Biochemist: This site on the PspA-associated domain-containing protein from Methanocella mixes greasy side chains with charged ones and exposed backbone. How does a nanobody cover the first without burying the others unpaired?

The target is: MIIRIMNENQYIVPSLYYDDINRLDNEIVKLIAKGDREGFKEKYGELIALVRKNGVPMDVKTLKESDLIIPPADLTFEEAQKIFTGEGLIPG

The starting nanobody is: QVQLVESGGGLVQAGGSLRLSCAASGSTYRIYYMGWYRQAPGKQRELVAAIDVFGSTEYADSVKGRFTLSRDNAKNTVYLQMNSLKPEDTAVYYCNVGGSWGYWGQGTQVTVSS

Structure prediction before any mutation:
């Protein structure tokens, strides 16, 4: 699957990580909703690390459709709260 | 659980202009990145333009200099100003949030007559 981290890269991530990504995304949604700044910092960092560690960067200069688009790795909790009101990155 | 409402499509003569709007409602941080895709009959869907919450934009080469994407974060609404329209811009334009696994609008038809 193709995952883009904004202001960084597009990554080809093996499909075997789909459930882990979905779980982290759902946890991040809940942490933002209950105002848990430290929990967000930990789980968002974990999501970013999973993509960076297990993904292969794409050398693509043209616009390309991504399966998932993640905000920048340095997204703050305050920014996330302003953007964020829902289910998260992946439905389900 | 994001709903996308598109408006502004229609019929216009070549060289003309249209302004598309897409308002997002609902709950996801994927609203960070909103964009427009288009699909012409018999062609694959292509990304036209996208914008993040900070106003940083990306454009397909075929529309650079003619299309301008802007965003009103208070309304979670993006606006695509399409100038100098060409018949090749004829397509159904779809609003999107968060990539192909994200959320899609119903689409709005843009037809550019020669």
């Amino acid at each position: 699957m193709i995952i883009r981290i904004m202001n960084e890269n597009q990554y080809i991530v093996p499909s075997l990580y789909y459930d882990d990504i979905n779980r982290l995304d759902n946890e991040i949604v809940k942490l933002i909703a209950k105002g848990d700044r430290e929990g967000f910092k930990e789980k968002y960092g974990e999501l970013i690390a999973l993509v960076r560690k297990n993904g292969v960067p794409m050398d693509v200069k043209t616009l390309k459709e991504s399966d998932l688009i993640i905000p920048p790795a340095d997204l703050t909790f305050e920014e996330a709260q302003k953007i964020f009101t829902g289910e998260g990155l992946i439905p389900g | 659980q994001v709903q996308l409402v598109e408006s502004g499509g229609g019929l216009v003569q070549a060289g003309g202009s249209l302004r598309l709007s897409c308002a997002a409602s609902g709950s996801t941080y994927r609203i960070y990145y909103m964009g427009w895709y288009r699909q012409a009959p018999g062609k694959q869907r292509e990304l036209v333009a996208a914008i993040d919450v900070f106003g940083s934009t990306e454009y397909a080469d075929s529309v650079k200099g003619r299309f301008t994407l802007s965003r009103d974060n208070a309304k979670n609404t993006v606006y695509l100003q399409m100038n100098s329209l060409k018949p090749e811009d004829t397509a159904v334009y779809y609003c999107n949030v968060g990539g192909s696994w994200g959320y899609w609008g119903q689409g709005t038809q843009v037809t550019v007559s020669s």

Structural biologist: We can compare each design with the incumbent, the best so far. The structures and every verdict on binding come from computation, not measurement. Numbering runs sequentially along each chain, not by an antibody scheme, and all swaps are in the nanobody.

Biochemist: What does p.Thr28Phe in CDR1 do to affinity?

Structural biologist: Thr28 only grazes the target's Ile83 and Phe84. The swap sharply reduces predicted affinity, and no reliable pose emerges. A ring may be too bulky here, despite the hydrophobic neighbours.

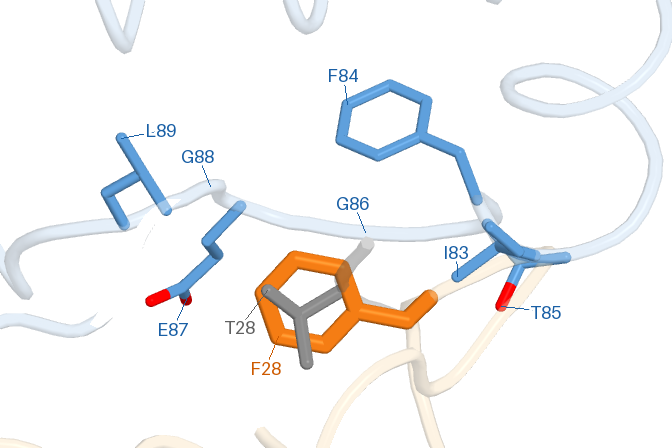
The p.Thr28Phe swap, overlaid on the incumbent's pose, with the old side chain gray, the new one orange, and target residues including Ile83 and Phe84 blue. In every panel, a dashed line is a polar contact in that particular model; the text counts only contacts that most of the models share.

Biochemist: Would p.Ser100Thr with p.Tyr103Arg, both in CDR3, be a gain or a loss?

Structural biologist: Ser100 rests against target Glu65 and hydrogen-bonds to Ser66 and Asp67, while Tyr103 has no lasting partner. A predicted loss. The new pose is uncertain. Threonine's methyl might crowd those bonds, but either swap could be responsible.

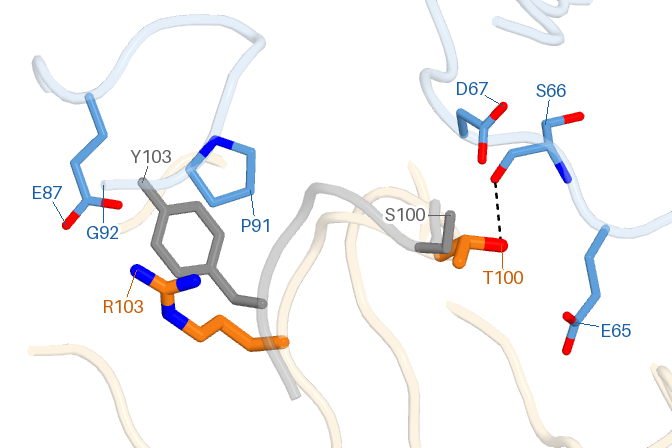
The p.Ser100Thr and p.Tyr103Arg swaps, with target Glu65, Ser66, Asp67 and Pro91.

Biochemist: Does p.Gly26Gln raise, lower or preserve binding?

Structural biologist: Gly26, in CDR1, makes no consistent target contact. The swap greatly lowers predicted binding. Contacts don't explain that, though the loop may need a backbone shape that glycine adopts easily.

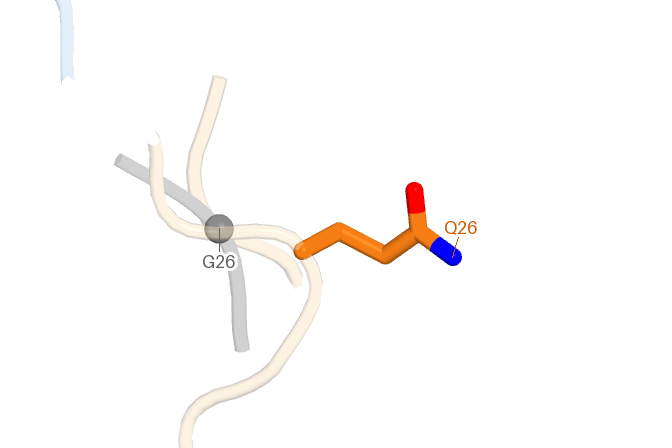
The p.Gly26Gln swap on the incumbent's pose, with no target residue near enough to draw.

Biochemist: What is the expected effect of p.Ser27Thr next door?

Structural biologist: Ser27 also lacks a steady partner in the incumbent. The swap is expected to diminish binding. With no dependable pose, I can only suggest that a branched side chain constrains CDR1.

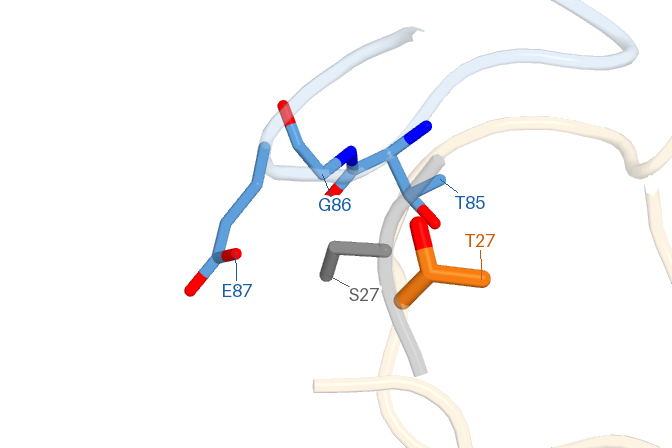
The p.Ser27Thr swap on the incumbent's pose, beside target Thr85, Gly86 and Glu87.

Biochemist: What does p.Ser27Glu with p.Gly98Ala do to affinity?

Structural biologist: Ser27 is unengaged, but Gly98 in CDR3 forms a backbone-to-backbone hydrogen bond with target Ile69. The pair reduces predicted affinity, leaving the geometry unresolved. Alanine could hinder that backbone pairing, or glutamate could be unwelcome near the target's acids.

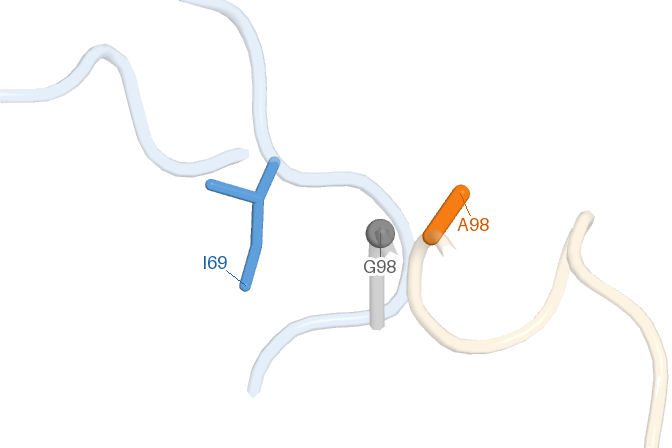
The p.Gly98Ala swap, with target Ile69.

Biochemist: Would p.Gly99Val with p.Ser100Asn be a gain or a loss?

Structural biologist: Gly99 brushes target Ser66, Asp67 and Ile69, and Ser100 hydrogen-bonds to the first two. A large predicted loss, with no trustworthy pose. Both swaps add bulk, which plausibly keeps CDR3 from approaching the target's backbone.

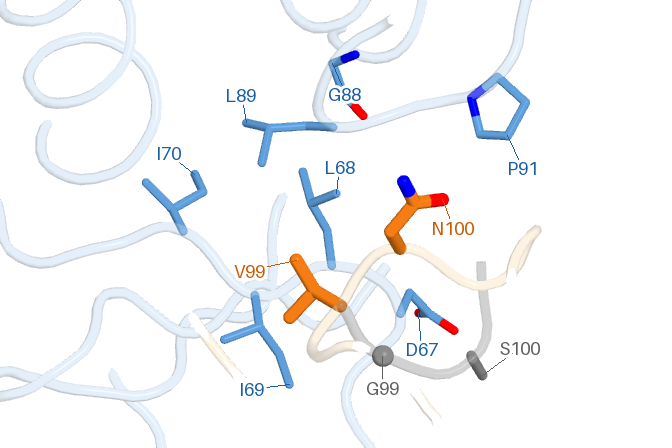
The p.Gly99Val and p.Ser100Asn swaps on the incumbent's pose, near target Asp67, Leu68 and Ile69.

Biochemist: Does p.Phe54Gln with p.Gly99His raise, lower or preserve binding?

Structural biologist: Phe54 in CDR2 just reaches target Glu79, and Gly99 skims the stretch around target Asp67. Computed binding falls steeply. New contacts can't be assigned. Histidine may not fit in glycine's space, but its effect isn't isolated.

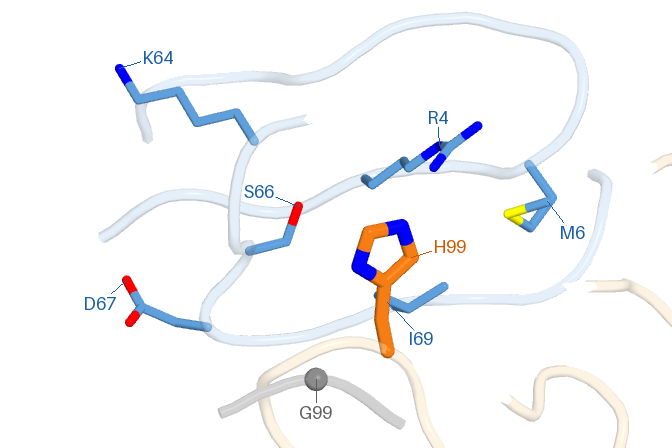
The p.Gly99His swap on the incumbent's pose, among target Ser66, Asp67 and Ile69.

Biochemist: What should I expect from p.Glu58Trp in CDR2?

Structural biologist: Glu58 forms a salt bridge with target Arg4 and leans on Leu63. Expect much weaker binding. The pose is unsettled, but tryptophan cannot supply a negative charge, so losing the bridge is a likely cause.

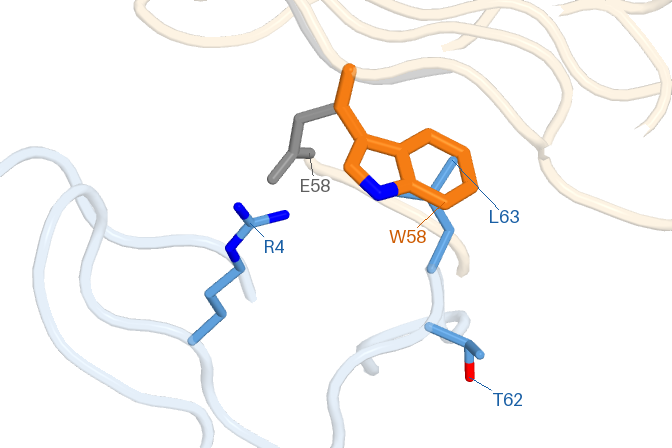
The p.Glu58Trp swap on the incumbent's pose, with target Arg4, Thr62 and Leu63.

Biochemist: What happens to affinity with p.Tyr33His plus p.Gly99Asp?

Structural biologist: Tyr33 in CDR1 hydrogen-bonds to target Arg4 and lies against Met6 and Ile69, while Gly99 lightly touches Ser66, Asp67 and Ile69. Predicted affinity drops sharply, and placement is uncertain. Histidine may lack tyrosine's reach, and aspartate could repel target Asp67.

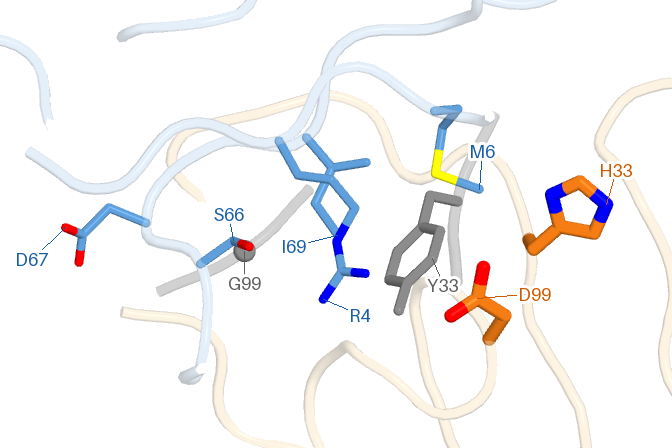
The p.Tyr33His and p.Gly99Asp swaps, with target Arg4, Met6, Asp67 and Ile69.

Biochemist: Is p.Tyr33Asn alone a gain or a loss?

Structural biologist: This isolates the tyrosine serving target Arg4, Met6 and Ile69. A large predicted loss. There is no firm pose, but asparagine is probably too short and polar to both cover the hydrophobic pair and reach the arginine.

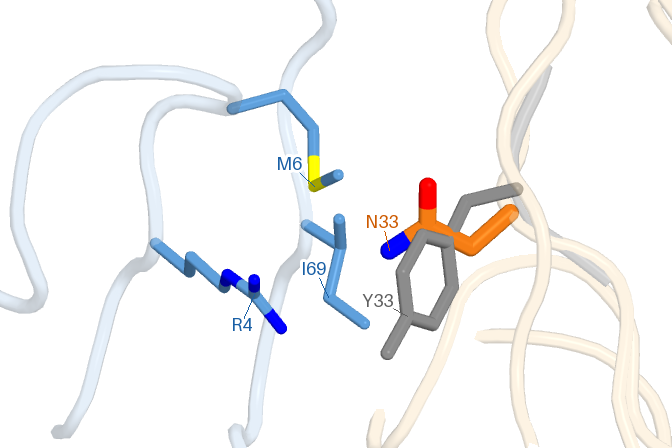
The p.Tyr33Asn swap on the incumbent's pose, facing target Arg4, Met6 and Ile69.

Biochemist: Does p.Gly26Ser with p.Arg30His raise, lower or preserve binding?

Structural biologist: Gly26 has no regular partner, and Arg30, also in CDR1, lies against target Leu68. The pair lowers predicted binding. Without a reliable structure, lost loop flexibility and lost side-chain reach are both possible explanations.

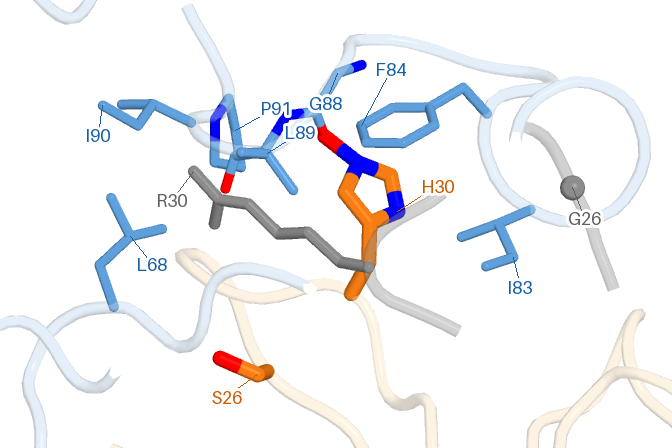
The p.Gly26Ser and p.Arg30His swaps, with target Leu68, Ile83 and Phe84.

Biochemist: What is the expected effect of p.Arg30Ser by itself?

Structural biologist: It replaces the same arginine beside target Leu68, and is expected to diminish binding. Serine's contacts are unclear, but the result suggests that side-chain length is useful here.

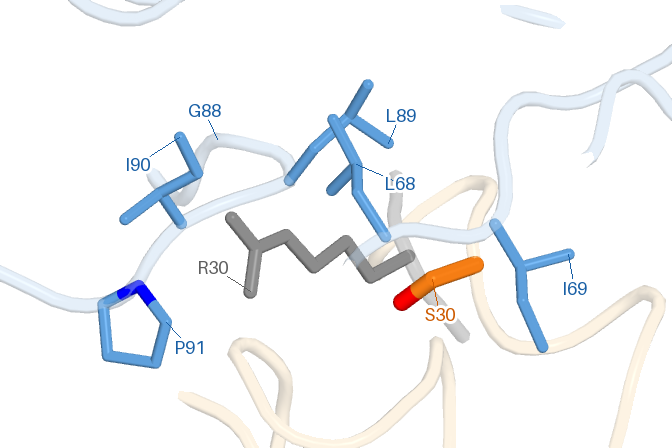
The p.Arg30Ser swap, with target Leu68, Ile69 and Ile90.

Biochemist: What do p.Gly98Val and p.Ser100Leu together do to affinity?

Structural biologist: Gly98 pairs with the backbone of target Ile69, and Ser100 bonds to Ser66 and Asp67. The swaps greatly reduce predicted affinity and give no convincing pose. Leucine lacks serine's hydroxyl, and either larger residue could pry the backbones apart. The starting nanobody remains the incumbent.

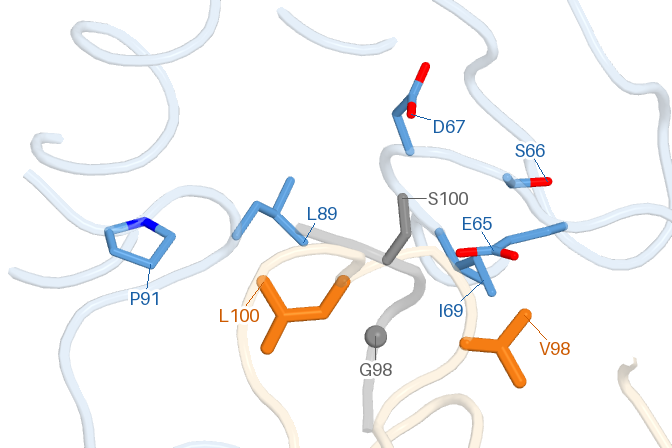
The p.Gly98Val and p.Ser100Leu swaps on the incumbent's pose, along target Glu65, Ser66, Asp67 and Ile69.

Biochemist: Would p.Trp101Arg in CDR3 be a gain or a loss?

Structural biologist: Trp101 sits against target Met1, Tyr18 and Asp67, and pairs its backbone with that of Asp67. A predicted gain, making this design the incumbent. Arg101 gives up Met1 but keeps the other contacts and adds a salt bridge to Asp67. Its long chain apparently preserves enough packing while its charge complements the acid.

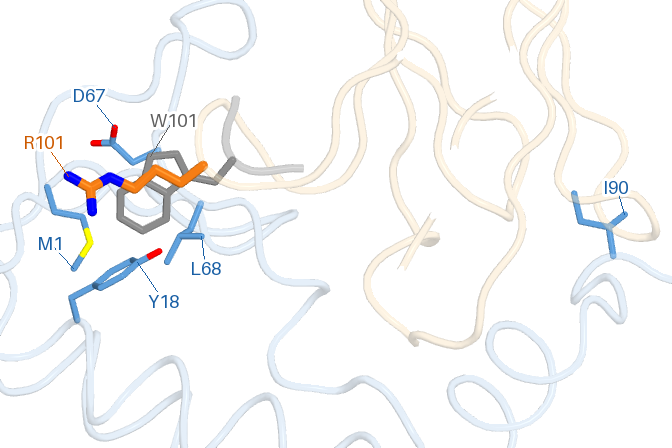
The p.Trp101Arg swap, with target Met1, Tyr18 and Asp67.

Biochemist: Does adding p.Ser27Gly and p.Ile31Leu in CDR1 raise, lower or preserve binding?

Structural biologist: In this incumbent, Ser27 rests on target Phe84 and Ile31 on Ile83. The pair raises predicted binding, and both swaps carry forward. Yet Gly27 only grazes target Phe84 and Leu89, Leu31 scarcely meets Ile83, and the nanobody's Val53 loses contact with target Leu89. The contacts don't explain the gain. Perhaps the loop sits with less strain, but neither swap can be credited alone.

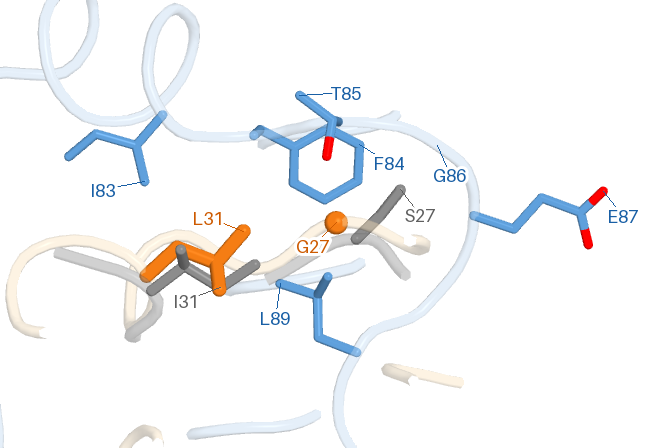
The p.Ser27Gly and p.Ile31Leu swaps, with target Ile83, Phe84 and Leu89.

Biochemist: What is the expected effect of p.Arg30Met with p.Phe54Thr?

Structural biologist: Arg30 now forms a salt bridge with target Asp25, and Phe54 brushes Glu79. The pair is expected to enhance binding, and this design becomes the incumbent. Met30 loses the bridge and lightly touches target Asp25, Ile69, Ile70 and Pro71, while Thr54 has no stable contact. Unlike serine or histidine, methionine keeps a long, flexible chain, which may suit this mostly nonpolar patch. The gain could equally come from Thr54.

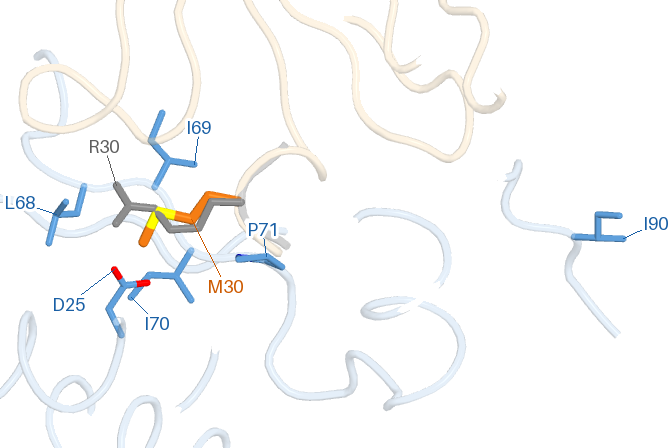
The p.Arg30Met swap, with target Asp25, Ile69, Ile70 and Pro71.

Biochemist: What does p.Tyr29Phe with p.Glu58Asp do to affinity?

Structural biologist: Tyr29 in CDR1 hydrogen-bonds to target Asp25 and nestles among Ile28, Val29, Ile32, Tyr44 and Pro71. Glu58 bridges to target Arg4. The pair greatly reduces predicted affinity, so the incumbent stays.

The pose shifts. Phe29 makes a backbone hydrogen bond to target Asp25 and reaches Leu47, but leaves Val29 and Ile32. Asp58 makes no steady contact, and the nanobody's Tyr33 also loses its bond to Arg4, although Met30 picks up target Leu68. Both swaps look conservative, but the missing hydroxyl, the shorter acid, or both probably upset precisely spaced polar contacts.

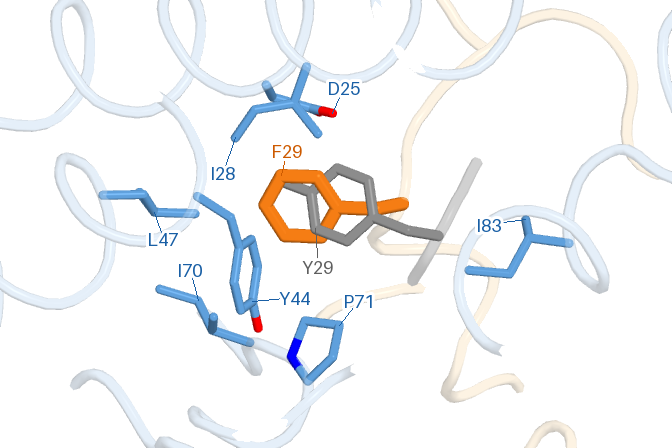
The p.Tyr29Phe swap, with target Asp25, Ile28, Tyr44, Leu47 and Pro71.

Biochemist: Which design is best overall?

Structural biologist: The one carrying p.Ser27Gly, p.Arg30Met, p.Ile31Leu, p.Phe54Thr and p.Trp101Arg. It is predicted to bind far better than the start, with moderate confidence in its modelled interface.

Its sequence is: QVQLVESGGGLVQAGGSLRLSCAASGGTYMLYYMGWYRQAPGKQRELVAAIDVTGSTEYADSVKGRFTLSRDNAKNTVYLQMNSLKPEDTAVYYCNVGGSRGYWGQGTQVTVSS

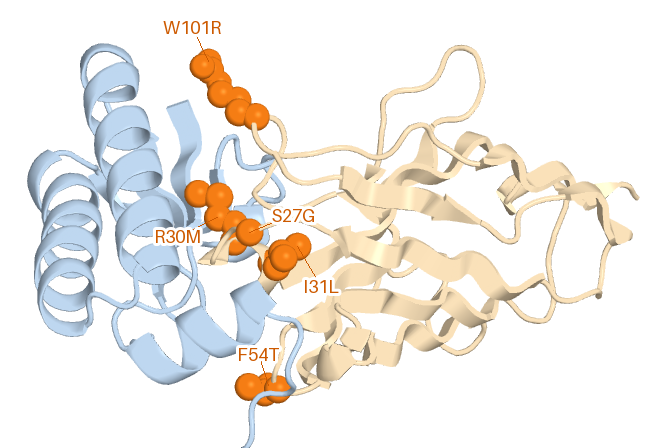
The whole final complex, with the target pale blue, the nanobody pale orange, and side chains that differ from the start as orange spheres.

Biochemist: So what does this target want from a binder?

Structural biologist: The predictions favor CDR1 aromatics over the hydrophobic surface, with hydroxyls to meet nearby charges. The nanobody's Tyr29 lies among the target's helices and bonds to Asp25, Tyr32 covers target Met6, Pro71, Pro72, Leu75 and Ile83, and Tyr33 combines packing with a bond to target Arg4.

They also favor matched charges: Glu58 for target Arg4, Arg101 for target Asp67 and, though never varied, framework Arg45 for target Glu65. In CDR3, small residues at Gly98, Gly99 and Ser100 appear to let the backbones pair, although that evidence comes from combined swaps. More tentatively, they favor glycine at nanobody positions 26 and 27 and a long, flexible side chain at 30.

They argue against bulk at 26, 28 or 98 through 100, against shortening Tyr33 or replacing Glu58, and against assuming that a similar side chain will keep a polar contact.